# A helical minibinder on the surface of BolA

The surface we are looking at belongs to BolA, a protein from Pseudomonadota. It runs along a helix, past a short helical turn and onto a neighboring strand, offering a mix of greasy side chains, charged groups and exposed backbone. A 94-residue minibinder covers it with two helices.

Here is the target: MNRGPIENKIINSLINSMNVSSLKVLNESFMHNVPKDSESHFKIVIVSNDFKNLSLIQRHKLVYKSLNNIMNNIHALSIQSFSDDEFALNPIILDSPECANKK

And here is the starting binder: SESDEKAVELYLYAKEVMFLSKDPEKSFKLIMKILDLLEEAMTSPDPMAKIREALAVFEELVAVAEKSLIKAGAPGDLKRVRELRAKGIALVNR

The predicted pose of the binder on its target:
């Protein structure tokens, strides 16, 4: 399945700036009255040791900072964040073909 | 703590306002200022002073969203943004 250019930029920006264990990026634009193939609304499910001991506010701030140079291209962003320990305790979030570890 | 819960709840209102806004560039800059202030509140000897500063920035975000929604002719979203403004004010003053 072909990802659009904004989705690819999100994936690359997060992987390049954070220690990502698992990443799911969903283009949810089709849920809105927008043109076909739009890339305006995204949901991110992200697992990272960088979130360990961080509050929700700190985690979301880190994600927004990692995406700073492309946020003008994104109309709406929903974030679900997990540390690796939280991810290990809740395996239901493992269903993502976009999972990638930066090595 | 009660102030930590208020900080999270205010952020969630601000996130919804940003989601509704039709001016993503200005809205993103303001959400980052809100996040900075709310993070500072968590370690401040006076957390509510920082949360009140964040409320002022939240009202700036609401104004940006309102202007963009009026221009776009989106009265339902405009009503929701105004409801979120009232919720944020009540939350901080509670």
């Amino acid at each position: 399945m072909n990802r659009g250019p904004i989705e690819n930029k999100i994936i690359n920006s997060l992987i390049n700036s954070m220690n990502v264990s698992s990443l799911k990026v969903l283009n949810e634009s089709f849920m809105h009255n927008v043109p076909k193939d739009s890339e305006s609304h995204f949901k991110i499910v992200i697992v990272s040791n960088d979130f360990k001991n961080l509050s929700l506010i700190q985690r979301h701030k880190l994600v927004y900072k990692s995406l700073n140079n492309i946020m003008n291209n994104i109309h709406a962003l929903s974030i679900q964040s997990f540390s690796d320990d939280e991810f290990a305790l809740n395996p239901i979030i493992l269903d993502s073909p976009e999972c990638a570890n930066k090595k | 703590s009660e102030s930590d819960e208020k900080a999270v709840e205010l952020y969630l209102y601000a996130k919804e306002v940003m989601f509704l806004s039709k001016d993503p560039e200005k809205s993103f800059k303001l959400i980052m200022k809100i996040l900075d202030l709310l993070e500072e509140a968590m370690t401040s000897p006076d957390p509510m002073a920082k949360i009140r500063e964040a409320l002022a920035v939240f009202e700036e975000l609401v104004a940006v969203a309102e202007k963009s929604l009026i221009k776009a002719g989106a009265p339902g979203d405009l009503k929701r943004v105004r409801e979120l403004r009232a919720k944020g004010i009540a939350l901080v003053n509670r």

Every structure and every verdict on binding that follows comes from computation, with no experiment behind it. Each mutant carries one or two swaps in the binder and is compared with the running best, which at first is the starting design.

## The strand and the nearby turn

We begin with Phe19→Tyr and Glu25→Arg. On the binder's first helix, Phe19 rests against the target's His32, His41 and Ala76, while Glu25, on the second, touches the target's Asn72. Predicted affinity is essentially unchanged, so the starting design stays. Both new residues keep the old contacts, and the tyrosine adds a hydrogen bond to His32, with no evident net benefit.

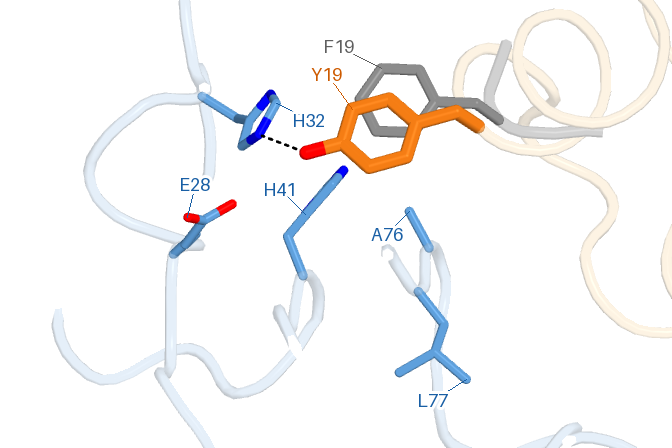
Phe19→Tyr near the target's His32, His41 and Ala76, with the old side chain in gray, the new one in orange and target residues in blue. The close-ups each come from a single predicted structure, whose polar contacts are dashed; the discussion ignores those that don't recur across predictions.

Now take Lys15→Thr with Met32→Glu. Lys15 only grazes the target's His60 and Tyr64, and Met32 lies against Tyr64. This mutant is predicted to bind far more weakly, and we leave it behind. It has no reliable modelled pose, so there are no new contacts to read. Putting a carboxylate against an aromatic ring may be costly, though shortening Lys15 could matter too.

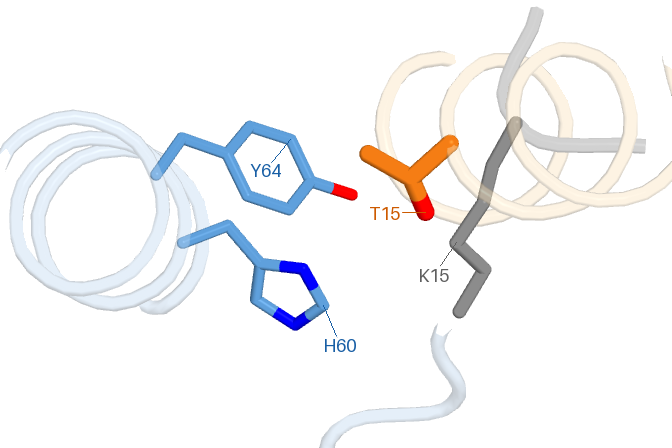
Lys15→Thr beside the target's His60 and Tyr64.

Pro24→Lys changes a second-helix residue that just brushes the target's Ile74. Predicted affinity increases, and this becomes the running best. Lys24 takes over from Glu25 in packing against the target's Asn72. Elsewhere, Lys15 gains a hydrogen bond to the backbone of the target's Leu77, and Phe19 reaches its Met71 and His75. Trading a rigid proline for a long, flexible side chain seems to let this whole end settle differently.

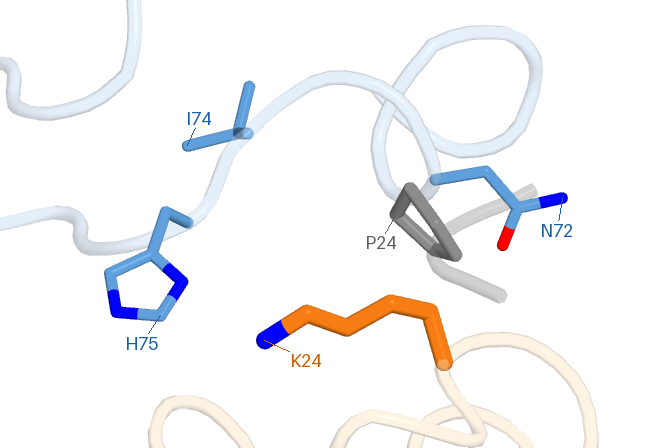
Pro24→Lys with the target's Asn72, Ile74 and His75.

## The face of the target helix

Next come Phe28→Thr and Asp36→Tyr. Phe28 spreads across the target's Tyr64, Asn68 and Met71, and Asp36 forms a salt bridge with its Lys61. Predicted affinity decreases sharply, so neither swap is kept. Thr28 scarcely reaches Met71, and Tyr36 leans on Lys61 with no charge to offer. A few new contacts along the first helix apparently cannot make up for losing both a broad ring and an ion pair.

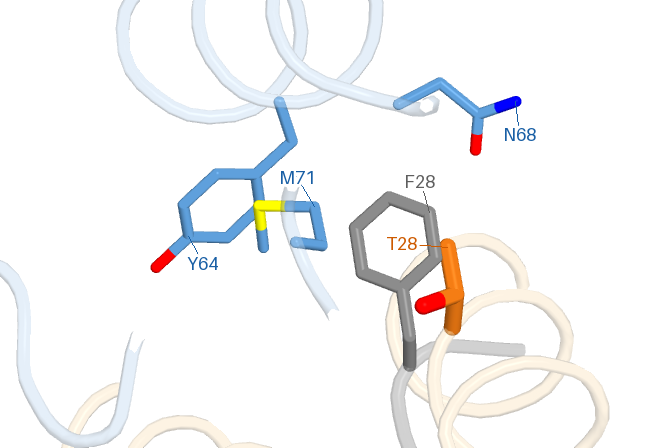
Phe28→Thr facing the target's Tyr64, Asn68 and Met71.

Glu9→Lys and Asp36→Ser pair a position that has no steady target contact with that same salt bridge to Lys61. Predicted affinity holds about level, and the running best stands. Lys9 makes no steady contact either, while Ser36 hydrogen-bonds to Lys61. A small polar group therefore seems enough at 36, which casts suspicion on the loss of Phe28 in the previous mutant, although the bulky Tyr36 is not cleared.

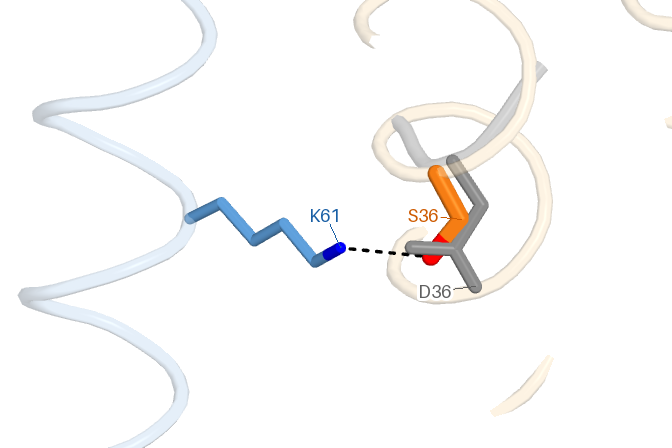
Asp36→Ser next to the target's Lys61.

## The backbone around Leu77

Here we have Glu9→Ser and Phe19→Gln. Glu9 has no lasting contact with the target, whereas Phe19 now lies against the target's Met71, His75, Ala76 and Leu77. The pair is predicted to boost binding, and both swaps go forward in the running best.

Gln19 still packs on Ala76, but it also hydrogen-bonds to the backbone of Leu77 and makes a backbone hydrogen bond with His75. An exposed strand offers polar groups that an amide can satisfy and a phenyl ring cannot. That is a plausible source of the gain, but Ser9, though it makes no steady contact, arrives in the same mutant and may contribute.

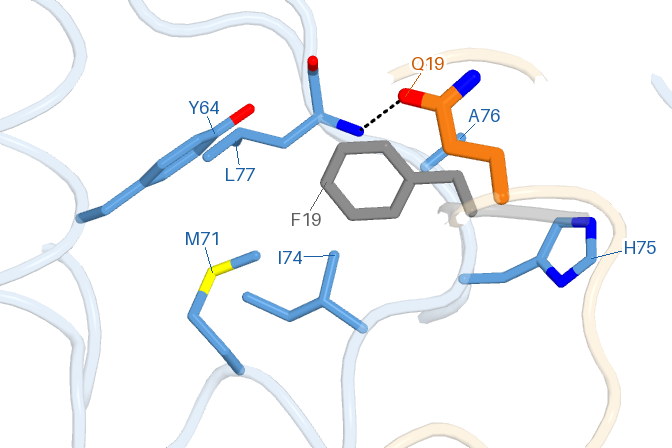
Phe19→Gln among the target's Met71, His75, Ala76 and Leu77.

What about Lys15→Arg with Glu25→Gln? Lys15 holds its hydrogen bond to the backbone of the target's Leu77, and Glu25 is only just in touch with Asn72. The mutant is predicted to bind more weakly and is set aside. Gln25 gains packing and a backbone hydrogen bond with Asn72, but Arg15 loses the Leu77 bond and merely skims His60, Tyr64 and Leu77. Arginine keeps the charge, yet its broad, flat tip may not fit where lysine's does.

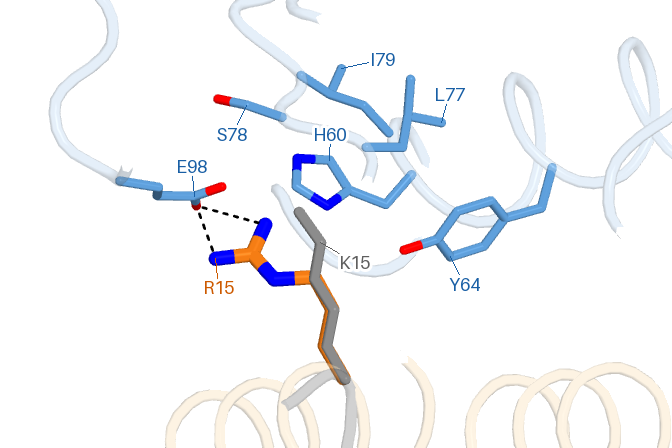
Lys15→Arg near the target's His60, Tyr64 and Leu77.

## Around Tyr64 and Lys61

Phe28→Val and Met32→Leu alter two residues that both lie on the target's Tyr64, with Phe28 also covering Asn68 and Met71. We see a large decrease in predicted affinity, and the running best is retained. Leu32 still meets Tyr64, but Val28 reaches only Met71. Both mutants that shrink Phe28 fare badly, suggesting that this patch needs a large side chain, though each carries a second swap.

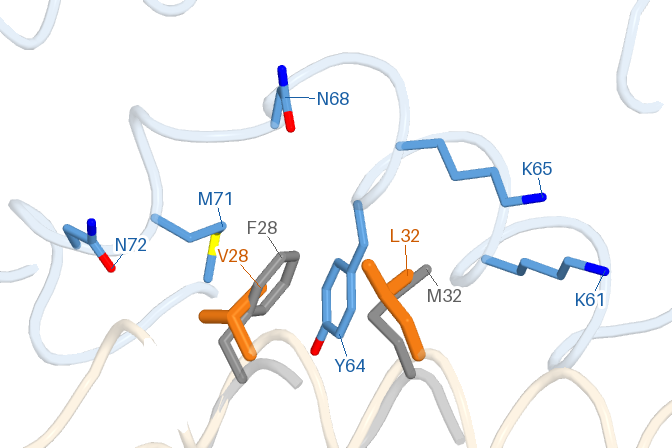
Phe28→Val and Met32→Leu opposite the target's Tyr64, Asn68 and Met71.

Further along the second helix are Leu35→Thr and Glu39→Asp. Leu35 nestles among the target's Ile57, Lys61 and Tyr64. Glu39 packs against and hydrogen-bonds to the target's Gln58, and forms a salt bridge with Lys61. Together the swaps are predicted to diminish binding greatly, so both are dropped. Asp39 preserves the hydrogen bond and the salt bridge, whereas Thr35 hardly reaches its three neighbors. Lys15 also loses its bond to Leu77. The missing nonpolar bulk at 35 looks the likelier cause.

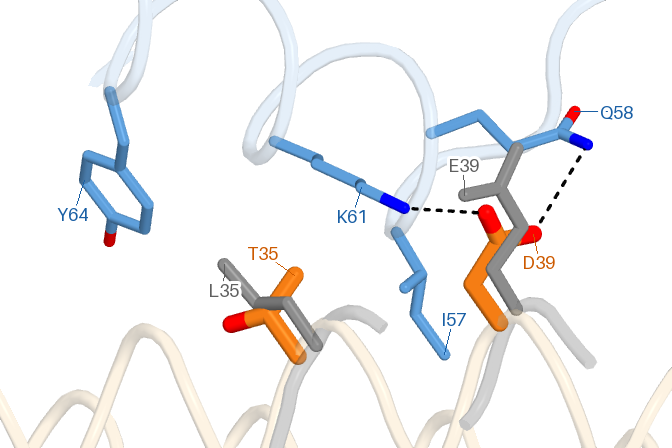
Leu35→Thr and Glu39→Asp with the target's Ile57, Gln58, Lys61 and Tyr64.

In Glu25→Leu and Glu39→Met, two acids become nonpolar. One lightly touches the target's Asn72, and the other bonds to its Gln58 and Lys61. Predicted affinity decreases, and we stay with the running best. Leu25 remains marginal. Met39 packs against Gln58 and Lys61, and Met32 now touches Lys61 too, but the hydrogen bond and salt bridge from 39 are gone. Packing is probably a poor substitute beside such polar partners.

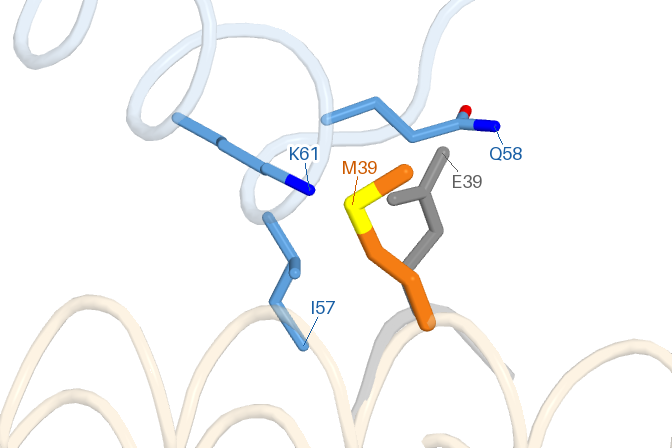
Glu39→Met beside the target's Ile57, Gln58 and Lys61.

## His60 and the edges of the site

Tyr11→Val is a single swap on the first helix. The tyrosine packs against the target's Leu56, His60 and Tyr64, and hydrogen-bonds to the latter two. With valine there, the binder is predicted to bind much more weakly, and Tyr11 stays. Val11 touches only Ile57. Lys15 picks up contacts with His60, but Gln19 loses its bond to the Leu77 backbone. This loss belongs to one position, where the ring and hydroxyl appear to fill the site and help hold the helix in register.

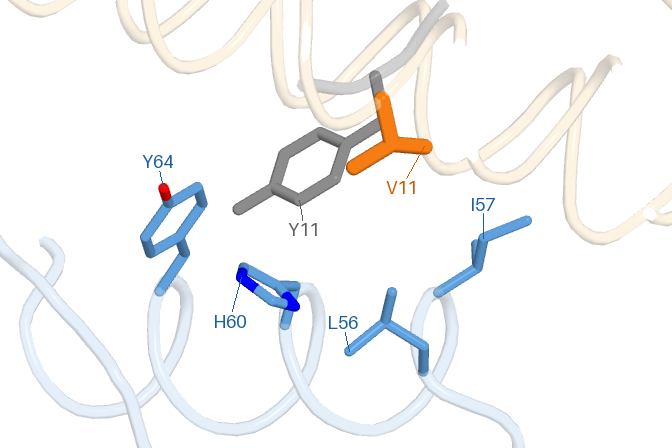
Tyr11→Val facing the target's Leu56, Ile57, His60 and Tyr64.

Val8→Ile and Lys24→Arg sit at opposite edges. Val8 brushes the target's Leu56 and Ile57, and in the running best Lys24 only lightly meets Asn72, Ile74 and His75. Predicted affinity hardly moves, and neither swap is adopted. Ile8 just grazes Ile57. Arg24 packs on Asn72 and His75 and hydrogen-bonds to the backbone of Ile74 and His75. The contacts do not explain why those additions bring no gain.

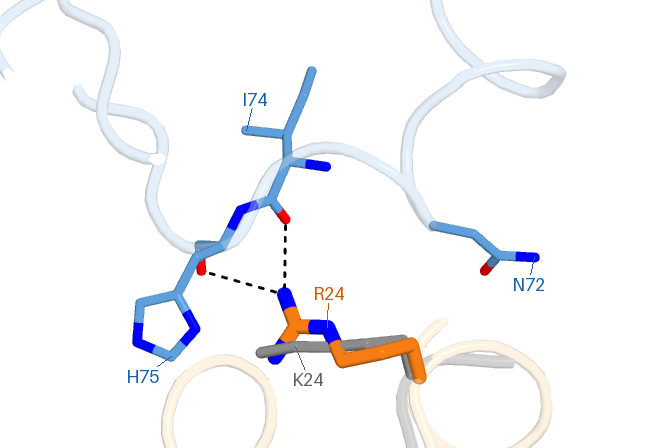
Lys24→Arg with the target's Asn72, Ile74 and His75.

## From Lys61 toward Ser55

Consider Leu35→Glu with Asp36→Thr. Leu35 is tucked against the target's Ile57, Lys61 and Tyr64, and Asp36 pairs with Lys61. Predicted affinity decreases steeply, and the mutant is discarded. No dependable pose emerges. Since serine was tolerated at 36, the likelier problem is a charge forced into leucine's largely nonpolar seat, even with a lysine close by.

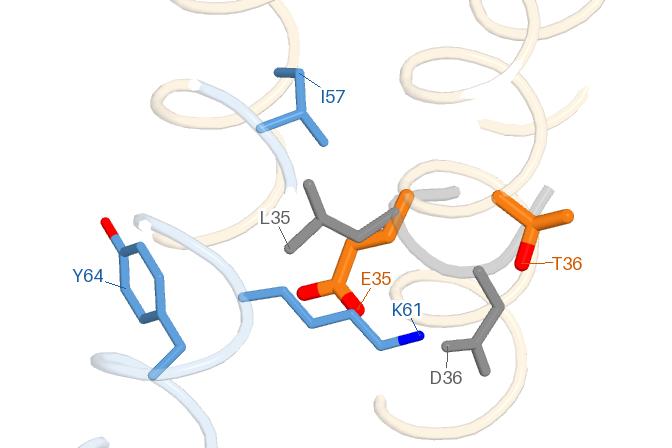
Leu35→Glu and Asp36→Thr near the target's Ile57, Lys61 and Tyr64.

Glu25→Asp and Leu38→Val each remove one carbon. Glu25 is at the fringe of the target's Asn72, and Leu38 rests on its Ile57. This pair is predicted to diminish binding, so the running best remains. Asp25 makes a backbone hydrogen bond with Asn72 and Val38 still meets Ile57, but the binder's Met42 loses touch with the target's Ser55. Packing at that end may loosen, although both new residues also favor helices less than the old ones.

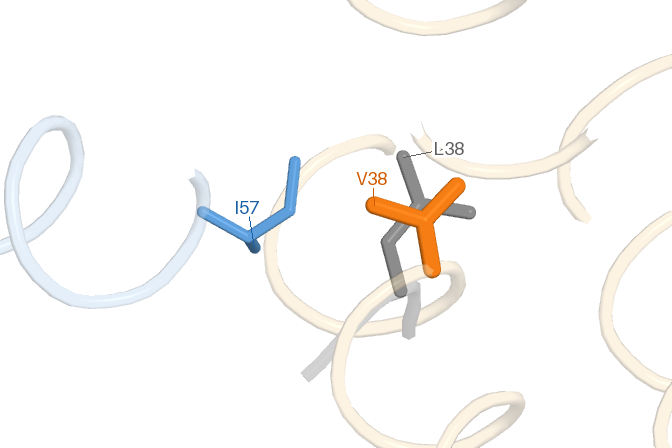
Leu38→Val against the target's Ile57.

Now Glu39→Asp appears alone, shortening the residue that bonds to the target's Gln58 and Lys61. Predicted affinity is about the same, and we keep glutamate. Asp39 gives up the packing on Gln58 but retains the hydrogen bond and salt bridge, so the carboxylate seems to matter more than its reach. This also points to Leu35→Thr as the main cause of the earlier large loss, when those two swaps came together.

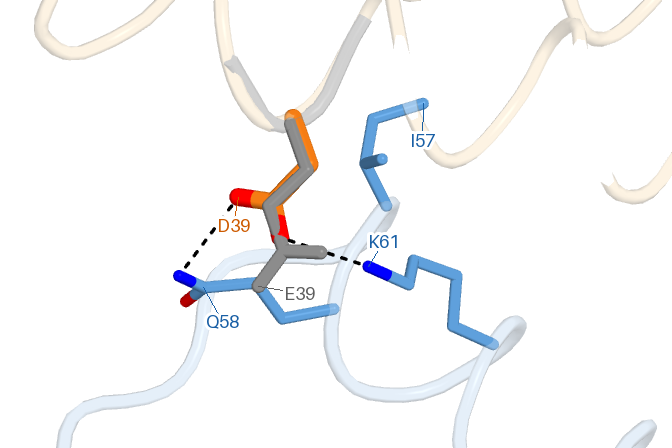
Glu39→Asp with the target's Ile57, Gln58 and Lys61.

Ile31→Phe and Met42→Glu both lie on the second helix. Ile31 has no steady target contact, and Met42 touches the target's Ser55. This mutant is predicted to bind more tightly and takes over as the running best. Phe31 reaches the target's Tyr64, and Glu42 hydrogen-bonds to Ser55. Meanwhile Tyr11 loses its hydrogen bond to Tyr64, and Leu35 its contact with Ile57. An added ring beside Tyr64 and a polar partner for a hydroxyl both make chemical sense, but we cannot divide the credit.

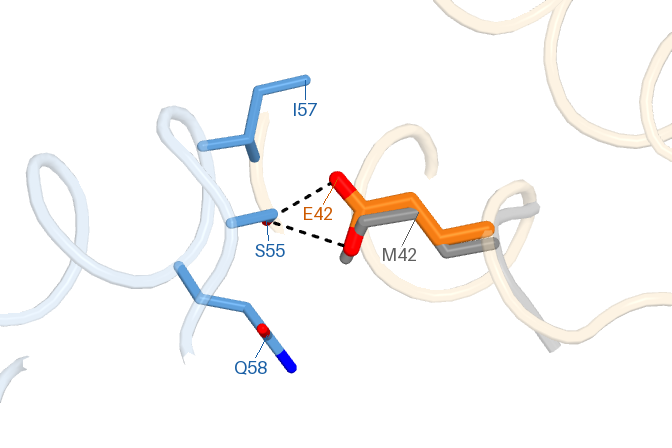
Met42→Glu near the target's Ser55, Ile57 and Gln58.

On this background we revisit Glu39→Asp, where the glutamate packs on the target's Gln58 and pairs with Lys61. There is no appreciable change in predicted affinity, and Glu39 stays. Asp39 keeps the salt bridge and hydrogen-bonds to Gln58, as Glu42 now does too. Either acid appears to serve.

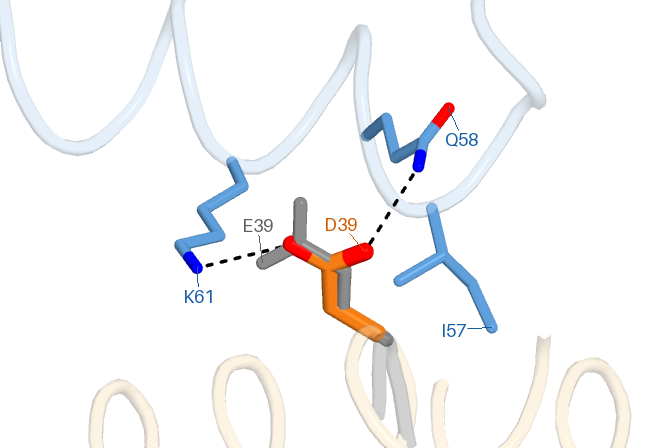
Glu39→Asp beside the target's Gln58 and Lys61, with Ile57 nearby.

## The whole interface

The best design overall carries Glu9→Ser, Phe19→Gln, Pro24→Lys, Ile31→Phe and Met42→Glu. It is predicted to bind far more tightly than the starting design, with a confidently modelled interface.

Its sequence is: SESDEKAVSLYLYAKEVMQLSKDKEKSFKLFMKILDLLEEAETSPDPMAKIREALAVFEELVAVAEKSLIKAGAPGDLKRVRELRAKGIALVNR

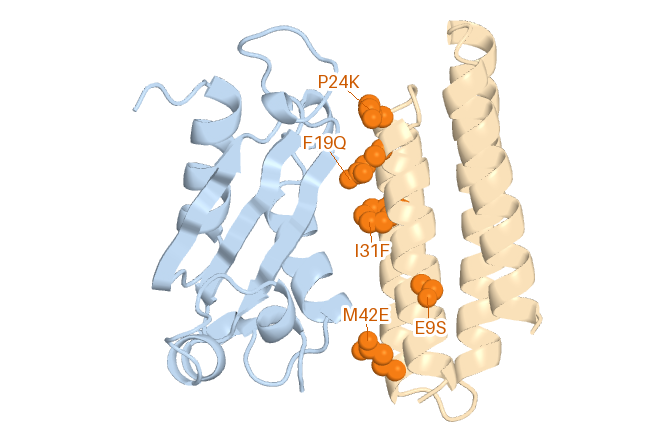
The final complex, with the target in pale blue, the binder in pale orange and the side chains that differ from the start as orange spheres.

So what does BolA want from a binder? At the center, the predictions favor large aromatic and nonpolar side chains around the target's Tyr64, supplied by the binder's Phe28, Phe31, Met32 and Leu35. They also favor Tyr11 against the target's Leu56, His60 and Tyr64, and Leu38 on its Ile57.

Around that core, they favor polar partners. The binder's Lys15 and Gln19 bond to the backbone of the target's Leu77, and lysine or arginine at 24 meets its Asn72. At the other end, an acid of either length at 39 pairs with the target's Lys61, aspartate or serine at 36 engages the same lysine, and Glu42 bonds to the target's Ser55.

The predictions argue against shrinking Tyr11, Phe28 or Leu35, putting acids at 32 or 35, replacing Lys15, making 39 nonpolar or keeping proline at 24. Much of that evidence comes from paired swaps, so it is firmest for Tyr11, Pro24 and Leu35.